# Side-chain replacements in a nanobody directed at a Rhodobacterales amidase domain

Target, an N-acetylmuramoyl-L-alanine amidase domain-containing protein (possibly one domain of it): MREAVLHCAAIKDGQFAHFTPFQAFVTVNQWHLERGFNGFGYHGLFMPDGSWFPGRPFEMIGAHVKGHNTGTLGFLLIESRQITDMGRFEDFFTEAQRCALTAKLAELPGLETVSGHNDYAPKLCPGFKVRSEDWL

Starting nanobody (VHH): QLQLVESGGGLVQAGGSMRLSCAASGSIINKVMGWHRQAPGKQRELVAAIYDTVTYYDDSVKGRFTISRDNTKNTVYLQMNSLKVEDTAVYYCARLDPGRWTYDYWGQGTQVTVSS

This is the structural model for those sequences.
Amino acid sequence: MREAVLHCAAIKDGQFAHFTPFQAFVTVNQWHLERGFNGFGYHGLFMPDGSWFPGRPFEMIGAHVKGHNTGTLGFLLIESRQITDMGRFEDFFTEAQRCALTAKLAELPGLETVSGHNDYAPKLCPGFKVRSEDWL
Amino acid sequence: QLQLVESGGGLVQAGGSMRLSCAASGSIINKVMGWHRQAPGKQRELVAAIYDTVTYYDDSVKGRFTISRDNTKNTVYLQMNSLKVEDTAVYYCARLDPGRWTYDYWGQGTQVTVSS
Repeated sequence: MREAVLHCAAIKDGQFAHFTPFQAFVTVNQWHLERGFNGFGYHGLFMPDGSWFPGRPFEMIGAHVKGHNTGTLGFLLIESRQITDMGRFEDFFTEAQRCALTAKLAELPGLETVSGHNDYAPKLCPGFKVRSEDWL
Repeated sequence: QLQLVESGGGLVQAGGSMRLSCAASGSIINKVMGWHRQAPGKQRELVAAIYDTVTYYDDSVKGRFTISRDNTKNTVYLQMNSLKVEDTAVYYCARLDPGRWTYDYWGQGTQVTVSS
């Protein structure tokens, strides 16, 4: 995969407070199934404490950006604060998430681009402008 | 093909208890197993799920329902306490496909009816 696309959960303040990674995964999986998708469409998620829960295997096509799933990984960042406007990474996400995401991305051979959902759709997600140079 | 067979449903008065069982014809080890329900005129909804020792419950059943499993019997259970009329539904056992995270095997269902 040559590209990783960053996403947010679009949740309210504290909605996932005290969730384990599995509880967050099941909740998002059910949201996707209810929308008629093939379940959890991301390749993994990062909790606010930086912990990881795996999604689809990295070799499998995701279902996270309409028209842009082939050749891309989708990573879900669980925000700590509701995203109602564009901001900076640190406005919604933790340094633990920044460290865990940076380490995960460093494990990926051949990664050329890190982008946001808002690069491909008219959405706030992930709530900040993603630039590859900030993550590679 | 994996088969899932639910049992234990029936009629119960509000406030009562009931235990559902889901017998799998194959291993449930390292699988996400779930209980869903479908009330008349409603969409099927996830009630509870289990993976290894970690569990998930829908808010409507938290504190009343308990999901568990017995790996030696390839069986998943749903203990339902303090039953309400709103819990009336057909209950389905399902296995989640870990590759696509969609439910790929379903039982035929067992009816639970809670009378007031």

The modelled site on the target comprised a helical face (F22, Q23, F25, V26, T27, N29, Q30, L33), strand residues F53 and P54, and loop residues T20, N38, G39, F40, G55, R56, P57 and M60. Numbering is sequential along each chain and follows no antibody scheme.

All structures and binding outcomes were predicted in silico rather than measured. Each design was made from the incumbent, the best sequence so far, and compared with it.

## 1. V54I

V54I, in CDR2, weakened predicted binding. Isoleucine lengthened a branched, nonpolar side chain by one carbon. Neither this design nor the starting nanobody could be placed reliably on the target, so no contact explained the result.

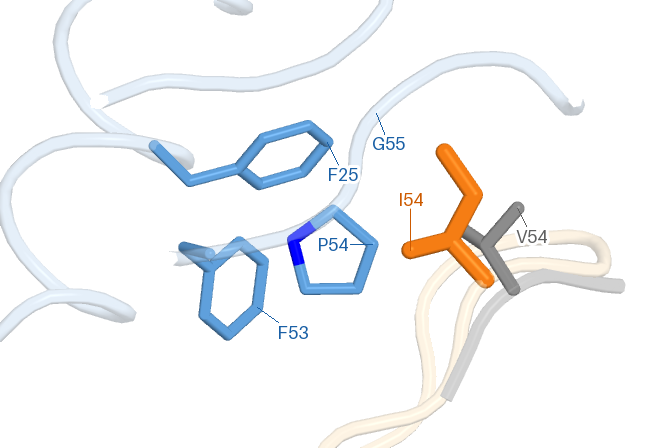
V54I is shown near target F25, F53, P54 and G55, with the old side chain gray, the new one orange and target residues blue, and the old binder laid onto the new pose. Each close-up shows one of several predicted models, with close polar atoms joined by dashes; some don't hold up in repeat predictions, and the text doesn't count them.

## 2. W101F

In CDR3, W101F was computed to be unfavorable. The position stayed aromatic but lost ring area and a hydrogen-bond donor. The binding geometry was too uncertain to show whether either mattered.

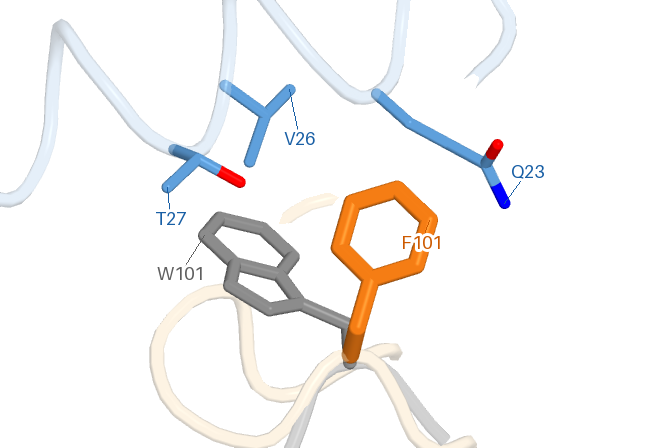
W101F is shown with target Q23, V26 and T27, the old binder overlaid on the new pose.

## 3. V32W/I50Y

The V32W/I50Y design was less likely to bind, by the model. Bulky aromatics replaced aliphatic side chains in CDR1 and CDR2. Crowding was conceivable, but no dependable structure supported it.

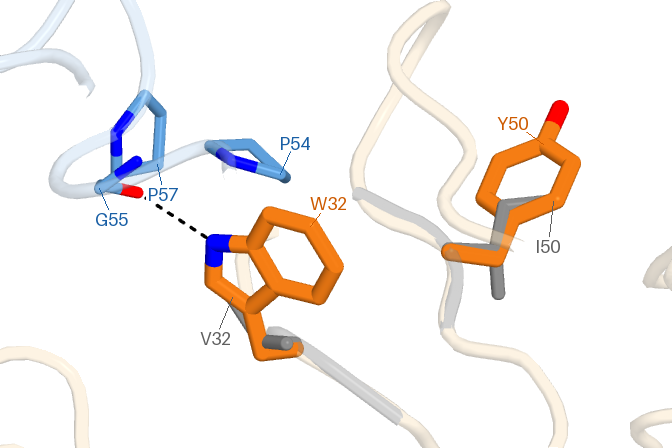
V32W/I50Y appears with target P54, G55 and P57, the old binder superposed on the new pose.

## 4. Y56H/G99V

Y56H/G99V was predicted to be tolerated, with no clear gain, and was not kept. It combined a smaller ring in CDR2 with a less flexible residue in CDR3. The pose remained undefined, and the two replacements could have been neutral or have offset each other.

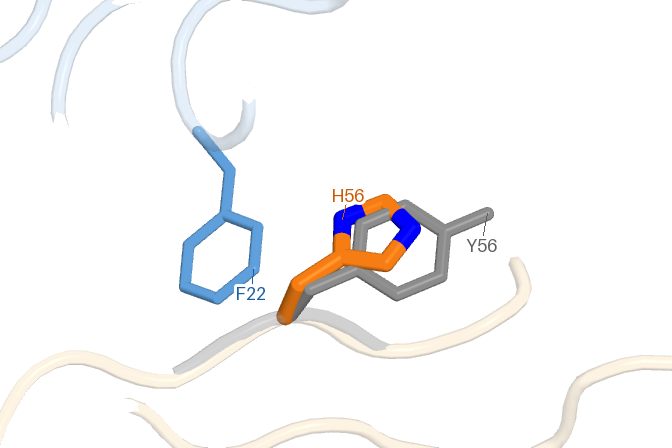
Y56H is drawn with target F22, the old binder overlaid on the new pose.

## 5. Y51F

Y51F was predicted to destabilize the complex. Only a hydroxyl was removed from this CDR2 residue, suggesting that the group was useful, although no partner could be assigned to it.

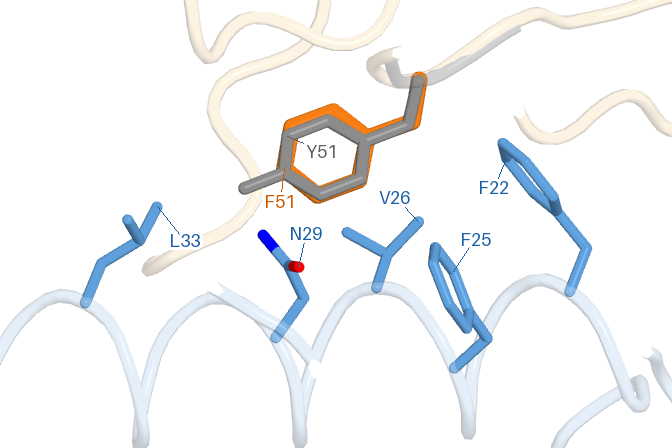
Y51F is shown with target F22, F25, V26, N29 and L33, the old binder aligned to the new pose.

## 6. L96Y

Predicted binding was weaker with L96Y. A larger, rigid ring with a polar tip replaced leucine early in CDR3, but there were no trustworthy contacts to account for the loss.

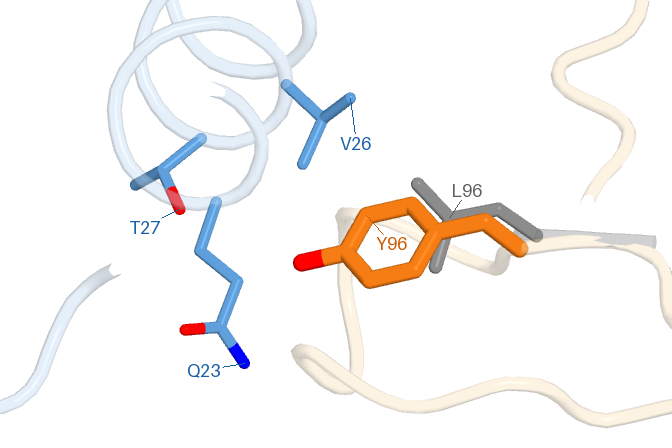
L96Y appears with target Q23, V26 and T27, the old binder superposed on the new pose.

## 7. V54L/W101Y

Together, V54L/W101Y were predicted to be damaging. As in designs 1 and 2, position 54 received a larger aliphatic residue and position 101 a smaller aromatic one. Their separate effects and their contacts were unresolved.

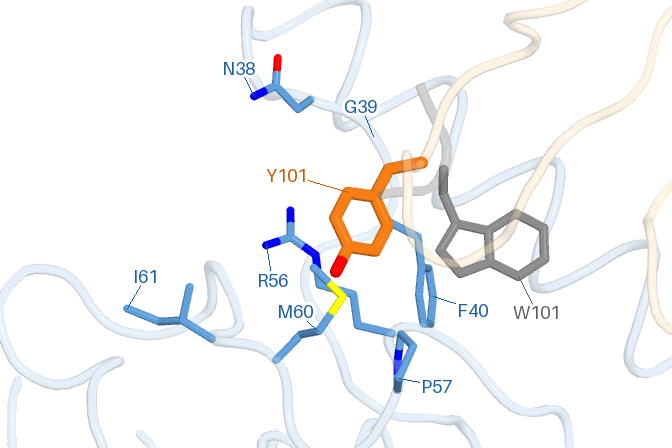
W101Y is shown with target N38, G39, F40, R56, P57, M60 and I61.

## 8. T55Y

T55Y made the nanobody less likely to bind, by the model. A small, β-branched CDR2 residue gave way to a large ring. Without a settled pose, the cause stayed open.

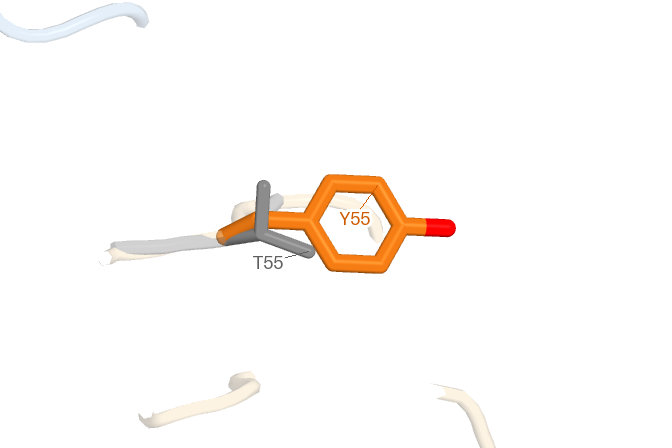
T55Y is shown with the old binder laid onto the new pose and no target residue near enough to draw.

## 9. R100M

The CDR3 replacement R100M was computed to be unfavorable. Methionine kept a long, flexible chain but gave up the positive charge and side-chain hydrogen-bond donors. No particular interaction could be linked to the decline.

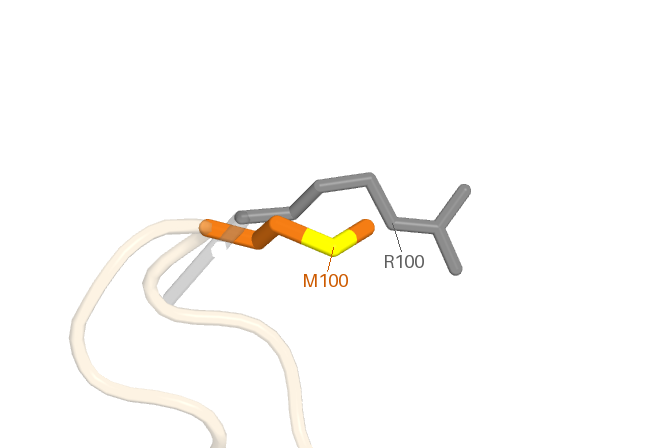
R100M appears with the old binder overlaid on the new pose and no target residue within drawing range.

## 10. Y51W

Y51W gave weaker predicted binding. Both a smaller and a larger aromatic had now fared worse than tyrosine, implying that aromatic character alone was insufficient, though the uncertain structures did not show why.

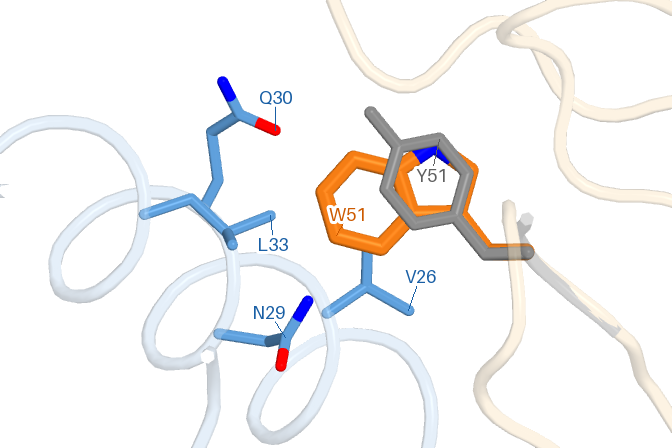
Y51W is drawn with target V26, N29, Q30 and L33, the old binder aligned to the new pose.

## 11. Y103F

Y103F, in CDR3, was predicted to be damaging. As at position 51, losing a tyrosine hydroxyl carried a cost that could not be traced to a contact.

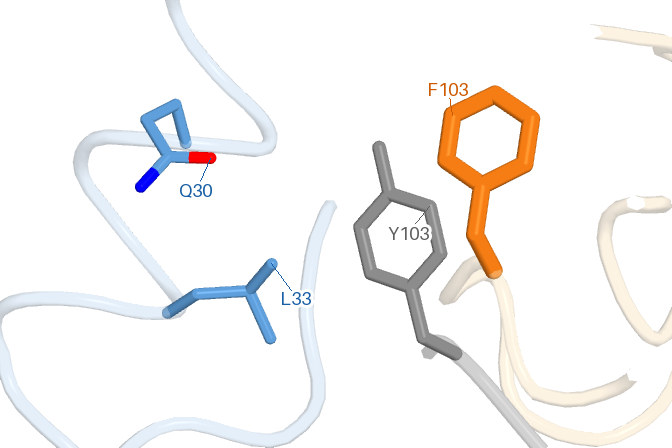
Y103F is shown with target Q30 and L33.

## 12. W101N/T102N

W101N/T102N was predicted to destabilize the complex. Two small amides removed much of the nonpolar surface from this stretch of CDR3, a possible cause that the ill-defined pose could not confirm. The starting sequence remained the incumbent.

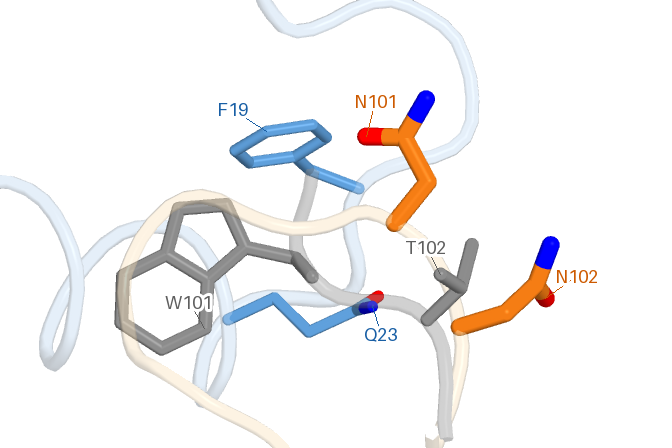
W101N/T102N appears with target F19 and Q23, the old binder superposed on the new pose.

## 13. V54E/Y103R

Predicted binding was far stronger with V54E/Y103R, and this design became the incumbent. Unlike its parent, it adopted a defined pose, in which binder E54 hydrogen-bonded to target T20 and lay against target F22. Glutamate suited this pair, since its carboxylate can accept a bond from threonine while its methylenes rest on a ring. Valine, isoleucine and leucine offer only the nonpolar part.

Binder R103 made no persistent contact with the target. The contacts therefore pointed to E54, but this design alone did not separate the two replacements.

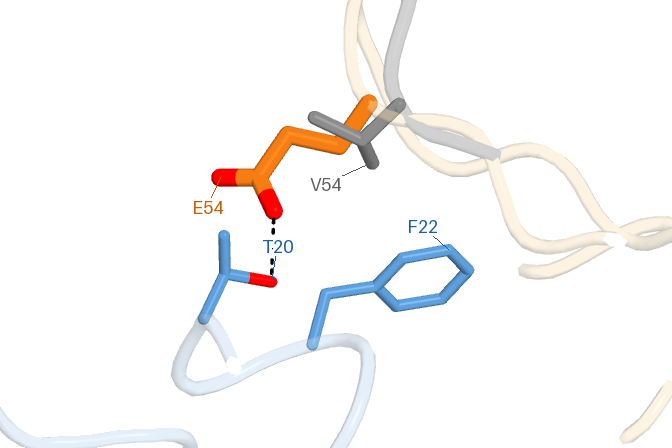
V54E is shown with target T20 and F22.

## 14. V32L/I50V

V32L/I50V was computed to be highly unfavorable and was discarded. Binder V32 had rested against target F22, and L32 reached both F22 and F25. Binder position 50 only grazed F22, whether as isoleucine or valine. These contacts did not explain so large a loss. Redistributing bulk may have spoiled the fit around F22, but neither replacement was tried alone.

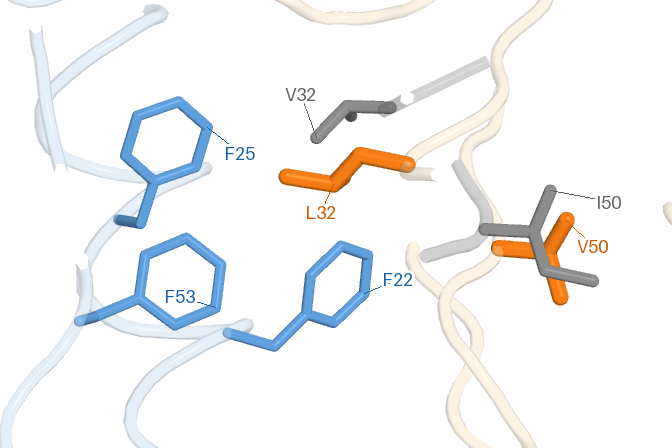
V32L/I50V is drawn with target F22, F25 and F53.

## 15. R103Y

R103Y was predicted to stabilize the complex greatly and was carried forward. Whereas arginine had found no steady partner, the restored tyrosine packed against target L33, a nonpolar side chain better matched by a ring than by a charge.

The pose also shifted. The backbone of binder T55 gained a hydrogen bond to target Q23, binder R100 and target G39 formed a main-chain hydrogen bond, and binder W101 met target F25. Binder P98 lost its packing against target F25, F40 and R56. The gain probably reflected this wider rearrangement as well as the L33 contact.

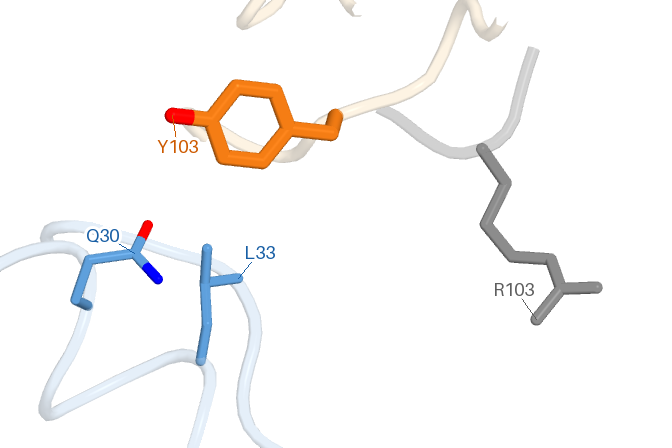
R103Y appears with target Q30 and L33, the old binder overlaid on the new pose.

## The resulting interface

The best design overall was design 15: QLQLVESGGGLVQAGGSMRLSCAASGSIINKVMGWHRQAPGKQRELVAAIYDTETYYDDSVKGRFTISRDNTKNTVYLQMNSLKVEDTAVYYCARLDPGRWTYDYWGQGTQVTVSS

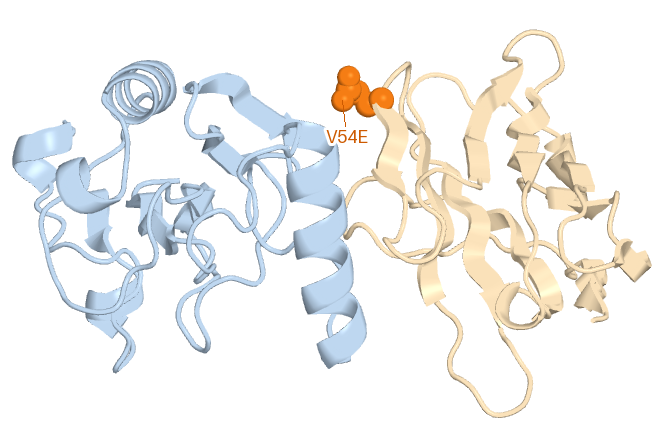
The whole final complex is shown with the target pale blue, the binder pale orange and the side chain changed by V54E as orange spheres.

With Y103 restored, this design differed from the start only by V54E. That replacement alone thus accounted for its far stronger predicted binding and confidently modelled interface.

The predictions favored a binder that surrounded target F22 with V32, A49, Y51, E54 and Y56. At binder position 54 they preferred glutamate, plausibly because it could also hydrogen-bond to target T20. Binder Y51 extended to target F53, binder Y56 to target Q23 and V26, and framework L46 to target Q30.

In CDR3, they favored tryptophan at position 101, where it covered target F25, G39, F40 and G55. Its side chain hydrogen-bonded to the G55 backbone, and its own backbone to target N29. The smaller residues tried there presumably could not match that combination. Binder L96 also lay against target F25, binder R100 and T102 against target N38, and binder Y103 against target L33.

The predictions argued against larger aliphatics at binder position 54, smaller side chains at 101, tyrosine at 55 or 96, methionine at 100, and both paired changes at 32 and 50. They favored keeping tyrosine at 51 and 103, although packing alone did not explain its advantage over phenylalanine, and pairing this aromatic surface with a hydrogen-bond acceptor within reach of target T20.